Client: The target is an invasion associated locus B family protein: MTNCIKKSLFVTAGLAVMGLGLFLGNPSRVDAAVKEGQKFSDWVVNCTTDAEKRKVCFLSQAINSTNKDGKQQVLAVYQIGYLGSGKAKSLKMIQVVPADVSVAPGTSIISSQKLVAPGKYVTCTKDSCQAVAEISDKDLKDILSKDANPSVGIMNSAGQQVNFPLFTKGLEEGLKALK

The starting minibinder is: SSPVLERLAAEAKNGEQRETIRRAFRRIKEGGDPAEVRRLIERARQQGVSLKVIWFLQASHFPAALVR

In silico complex, binder last:
Amino acid sequence: MTNCIKKSLFVTAGLAVMGLGLFLGNPSRVDAAVKEGQKFSDWVVNCTTDAEKRKVCFLSQAINSTNKDGKQQVLAVYQIGYLGSGKAKSLKMIQVVPADVSVAPGTSIISSQKLVAPGKYVTCTKDSCQAVAEISDKDLKDILSKDANPSVGIMNSAGQQVNFPLFTKGLEEGLKALK
Amino acid sequence: SSPVLERLAAEAKNGEQRETIRRAFRRIKEGGDPAEVRRLIERARQQGVSLKVIWFLQASHFPAALVR
């Protein structure tokens, strides 16, 4: 019989609590159960069903301007989330922009006046084109950084760069809730 | 009912637009046939539904059609 058992009990209890505390304190246990229409400041949760019949939720933002007559005109729509299947699942942004584009350059997310996440056009209609940008962890950090002032840039059909604002208030919180 | 759908439907100028928006939204949420969804969105455009709604519907359908 070891007389050190009582002293070891406090050490053992501390170790078990620390081990259990690691699991209980794991940030990955943040509840990812978002609801359709839930708001994170500039972003709203939008959920759909993918081609494999799985529910997928993402954050949505529309960029508008107001003309001289007080009417709103949509300039861009962004949808961002963890999209894809299996190991191809990654953070992506779908970008809907006006159809007046040069296709070959694609789009870019611009952060701190540098291009950080290129987008590739996938389809166009008569009034819009849609692109997909892969967003790495580094890109996301750049986009969320203080004073980044991010935007989505396109090249229009006249060869001019046109930038649409990308508002990030609520984005980090919303993306954490999606996981 | 979906708060997102109600926001989109509030942009409708008449009952015909509202019904087409609701139908397109439902088919997108159900993972409906991509060709049917595209036809419903085009019908909404032809009915004069605002581009804000059209682009939102297109973006919502995009992940379901593209991500495999």

Consultant: All the structures and binding outcomes here are computed predictions, not measurements.

Client: What would you expect from the binder replacement R7M?

Consultant: Expect weaker binding, likely. In helix 1, R7 sits near the target's like-charged K39. Methionine removes that repulsion and rests against target F10, V11, T12 and V44, so the contacts don't explain the loss. The starting design remains the incumbent, the best so far, on which each step builds.

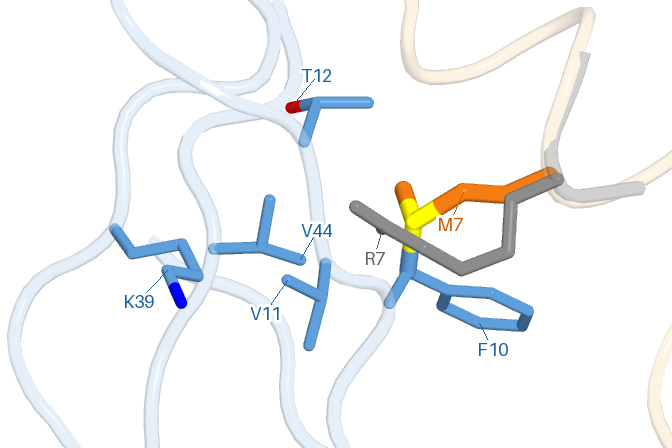
R7M, with the old side chain gray, the new one orange, and target F10, V11, T12, K39 and V44 blue. Throughout, dashed lines are the polar contacts of just the one model drawn; some don't hold up in repeat predictions, and the text doesn't count them.

Client: Do F56R and A59S together make the binder stick better?

Consultant: No, predicted binding is far worse. In helix 4, F56 lies against target N46 and S60, and A59 against target Q79. The variant has no reliable pose. More polar side chains may spoil this packing, but neither replacement can be blamed alone.

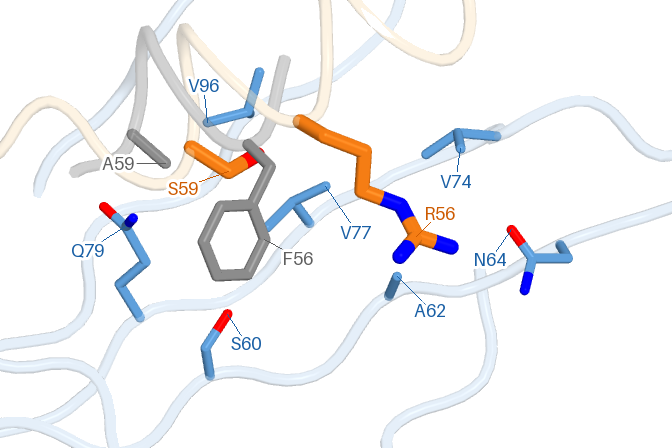
F56R and A59S near target S60, A62, V77 and Q79.

Client: Say what R45E does to the interaction.

Consultant: It is predicted to loosen it greatly. R45, in helix 3, touches target K126 and forms a salt bridge with target D127. Glutamate puts a negative charge beside that aspartate, probably turning attraction into repulsion.

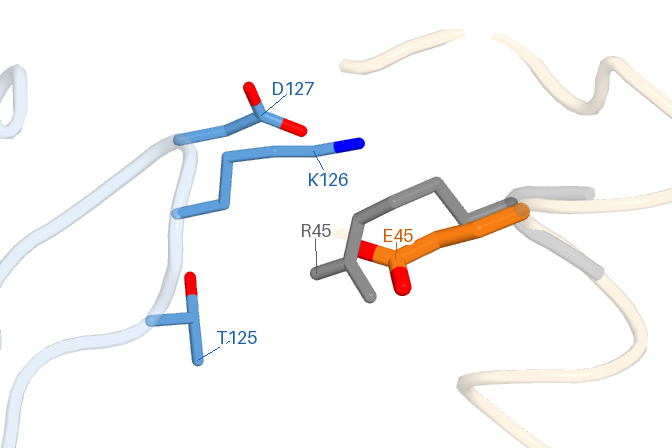
R45E beside target T125, K126 and D127.

Client: True or false: K29S makes it a weaker binder.

Consultant: True, far weaker in the model. From helix 2, K29 forms a salt bridge with target E36 and hydrogen bonds to target N46 and the C47 backbone. The variant's placement is uncertain, but serine is uncharged and presumably too short to maintain this network.

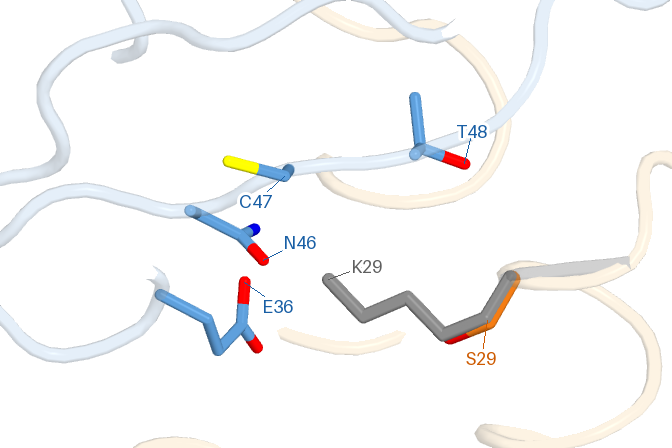
K29S laid onto the earlier pose, with target E36, N46, C47 and T48.

Client: What would you expect from R68D?

Consultant: Expect roughly unchanged binding. The binder's terminal R68 leans on target A51, while aspartate only grazes target G84, S85 and A88. Binder W55 also gains a hydrogen bond to target D127. The terminal charge seems to matter little in this design, and the incumbent stays.

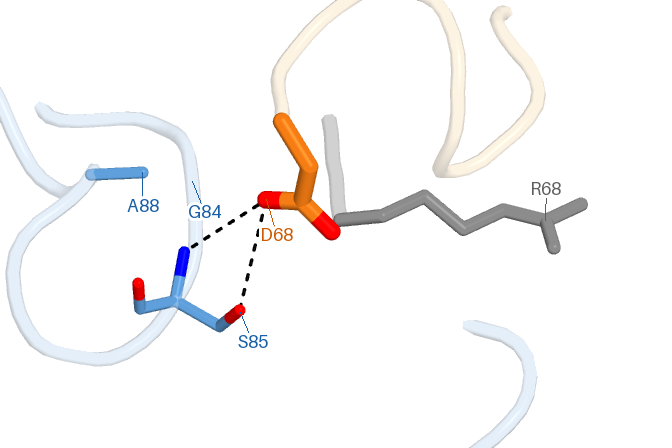
R68D near target G84, S85 and A88, with the old binder laid onto the new pose.

Client: Does R45K with S60T improve binding?

Consultant: No, it makes predicted binding much worse. Binder R45 pairs with target D127, and binder S60, in helix 4, hydrogen bonds to target N46 and Q79. No dependable pose emerges for the variant. Lysine's shorter reach or threonine's extra methyl could be responsible, conservative as both replacements look.

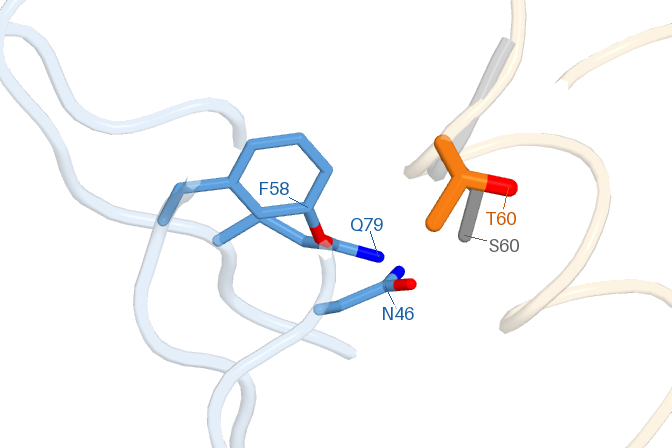
S60T laid onto the earlier pose, with target N46, F58 and Q79.

Client: Say what Q58K does to the interaction.

Consultant: It tightens the modeled interaction. In helix 4, Q58 hydrogen bonds to target S128. Lysine keeps that bond and adds one to target T125, a salt bridge with D127 and a backbone hydrogen bond to Q130. Binder W55 gains a hydrogen bond to target D127, while binder R45 loses its salt bridge. A positive charge appears to suit this acidic, polar patch. This becomes the incumbent.

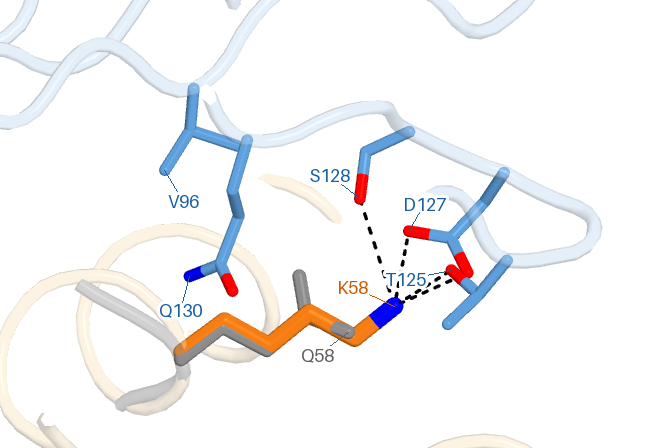
Q58K among target T125, D127, S128 and Q130.

Client: True or false: adding F56W and A59I weakens binding.

Consultant: True, predicted binding falls sharply. Binder F56 fits against target F10, N46 and S60, and binder A59 against target Q79. The variant cannot be placed with confidence. Both side chains grow, so crowding is plausible, though their effects can't be separated.

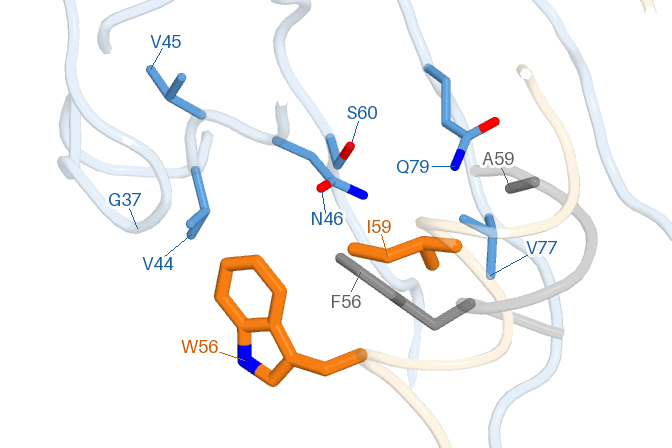
F56W and A59I near target V44, N46, S60 and Q79.

Client: What would you expect from F56H alone?

Consultant: Expect much weaker binding. Where phenylalanine sits snugly, histidine only brushes target N46, S60, V77 and Q79, and binder K52 loses contact with target V74. The smaller, more polar ring probably fills the site poorly.

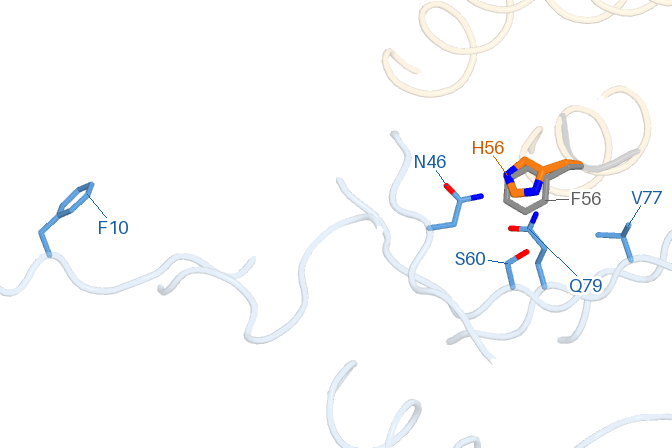
F56H with target F10, N46, S60, V77 and Q79.

Client: Does P63A make the binder stick better?

Consultant: Yes, it improves predicted binding greatly. In the incumbent, P63 has no stable target contact, whereas alanine settles against target F58. Proline lacks a backbone amide hydrogen and strains helices, so alanine may let helix 4 seat better. Along that helix, binder K52, F56 and F62 gain contacts with target A62, Q79 and V122 respectively, although binder P3, I28 and G31 lose contacts. P63A joins Q58K in the incumbent.

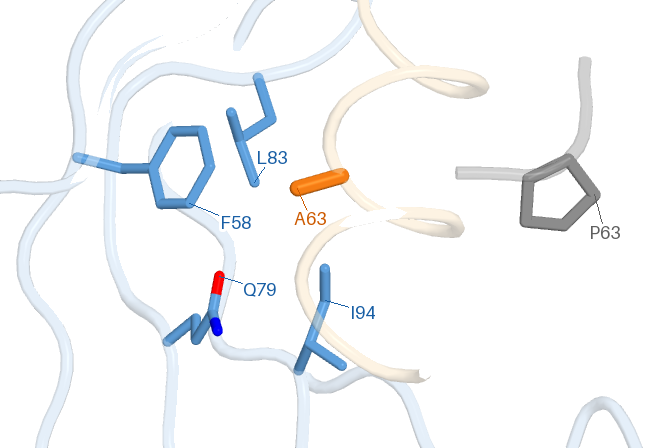
P63A near target F58, Q79, L83 and I94, with the old binder laid onto the new pose.

Client: Say what L66R with R68K does.

Consultant: The pair loosens the predicted interaction severely. L66, in helix 4, nestles against target L83 and I94, while binder R68 now hydrogen bonds to target T49 and touches D50. The variant has no trustworthy pose. A charge on that hydrophobic patch may be costly, but so may losing the terminal arginine.

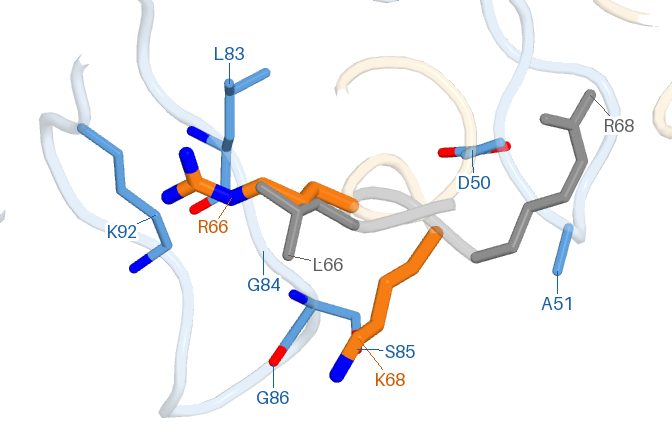
L66R and R68K laid onto the earlier pose, with target D50, L83, G84 and K92.

Client: True or false: L66F makes it a weaker binder.

Consultant: True, it is predicted to be weaker. Phenylalanine keeps the backbone hydrogen bond with target G84 and reaches target K92 and V132 as well as L83 and I94. However, binder K52 loses target A62, and binder V67 loses target L83. The bulkier ring may nudge the helix out of place.

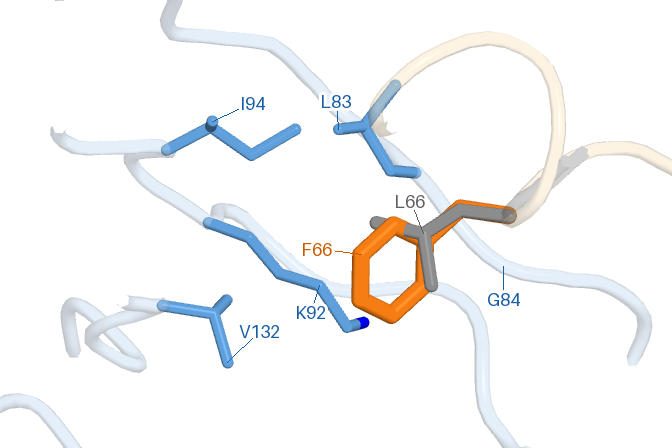
L66F among target L83, G84, K92, I94 and V132.

Client: What would you expect from I54V with F62L?

Consultant: Expect stronger binding, probably. Both are in helix 4. Position 54 hardly meets target D127 with either side chain. Leucine at 62 keeps target I94 but gives up V122 and V132, and binder L66 now reaches V132. Binder R45 comes against target D127, as does the like charge of binder E42 at close range. A smaller residue at 62 may help the helix settle, but neither replacement is tested alone. Both enter the incumbent.

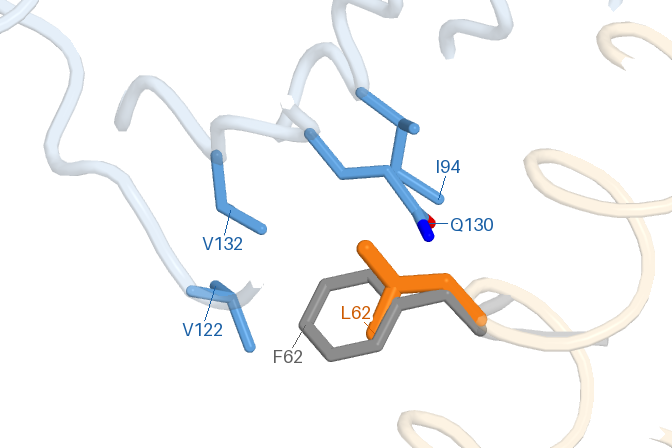
F62L with target I94, V122, Q130 and V132.

Client: Does S2N make it stick better?

Consultant: No, predicted binding stays roughly where it was. In the binder's opening loop, serine and asparagine both hydrogen bond to target E36. Asparagine's added packing there seems to bring little, so S2 stays.

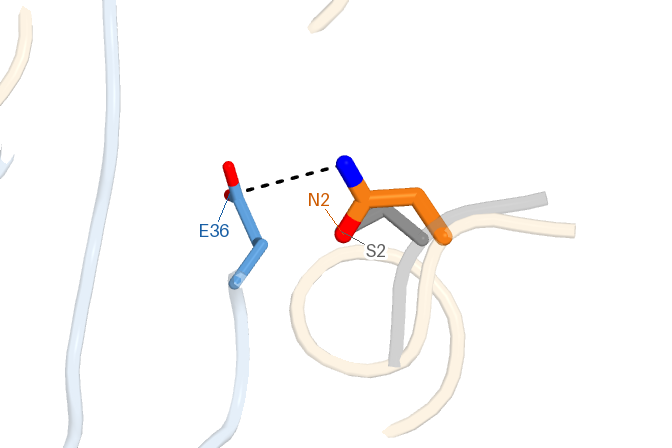
S2N beside target E36.

Client: Say what W55Y with K58Q does.

Consultant: Nothing notable; the modeled interaction holds. Tyrosine at 55, in helix 4, covers the same target surface as tryptophan, including L75, V77, V96 and P98, and hydrogen bonds to the backbone of target D127. Glutamine at 58 keeps target S128 but loses T125 and the salt bridge. Since Q58K helps earlier, tyrosine may compensate, or lysine may matter less in this design. The incumbent is unchanged.

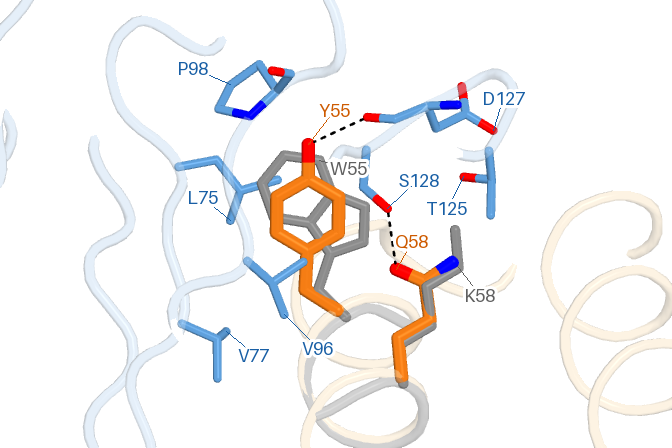
W55Y and K58Q among target L75, V77, V96, P98, D127 and S128.

Client: True or false: V67A weakens binding.

Consultant: False; predicted binding barely shifts. At the end of helix 4, V67 touches target D50, V56 and L83, while alanine retains only V56. Binder K52 loses target L75, and binder W55 trades packing on target D127 for V74. Valine's extra bulk appears dispensable, though the incumbent keeps it.

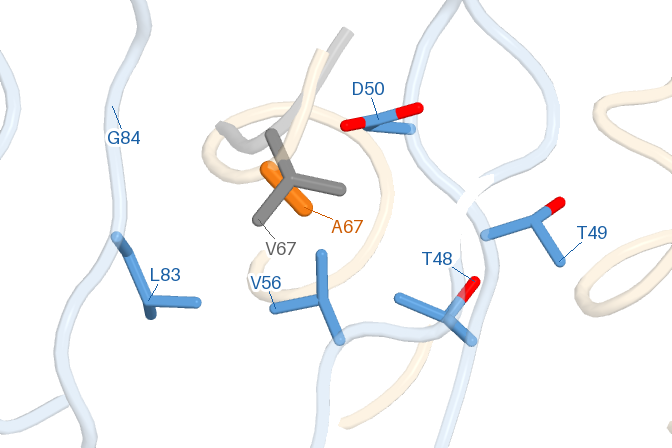
V67A near target D50, V56 and L83.

Client: Which design comes out best overall?

Consultant: The one carrying I54V, Q58K, F62L and P63A, which has a confidently modeled interface and is predicted to bind far better than the start: SSPVLERLAAEAKNGEQRETIRRAFRRIKEGGDPAEVRRLIERARQQGVSLKVVWFLKASHLAAALVR

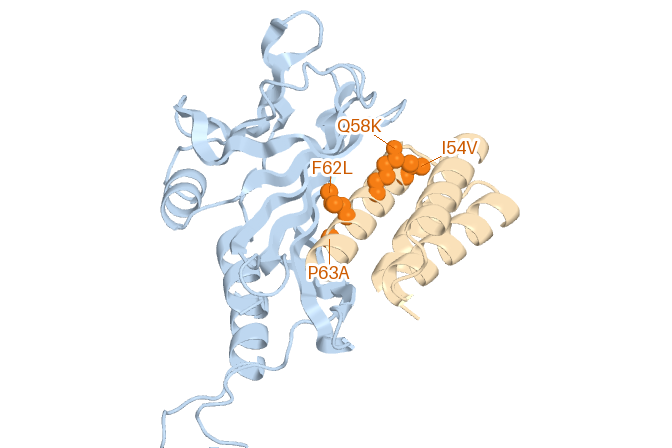
The final complex, with the target pale blue, the binder pale orange, and side chains that differ from the start as orange spheres.

Client: What does this target want from a binder?

Consultant: The predictions favor an interface carried by binder helix 4, with alanine rather than proline at 63. They favor an aromatic at 55 over the target's hydrophobic patch, phenylalanine at 56, and leucine at 66 against target L83 and I94. Leucine at 62, valine at 54, alanine at 59 and serine at 60 have support only from paired replacements. Among charged binder residues, they favor K29 reaching target E36, and R45 and probably K58 near target D127.

Binder positions 2 and 67 look tolerant. The predictions argue against an acid at 45, a short side chain at 29, histidine at 56, extra bulk at 66, and making 56 and 59 jointly larger or more polar.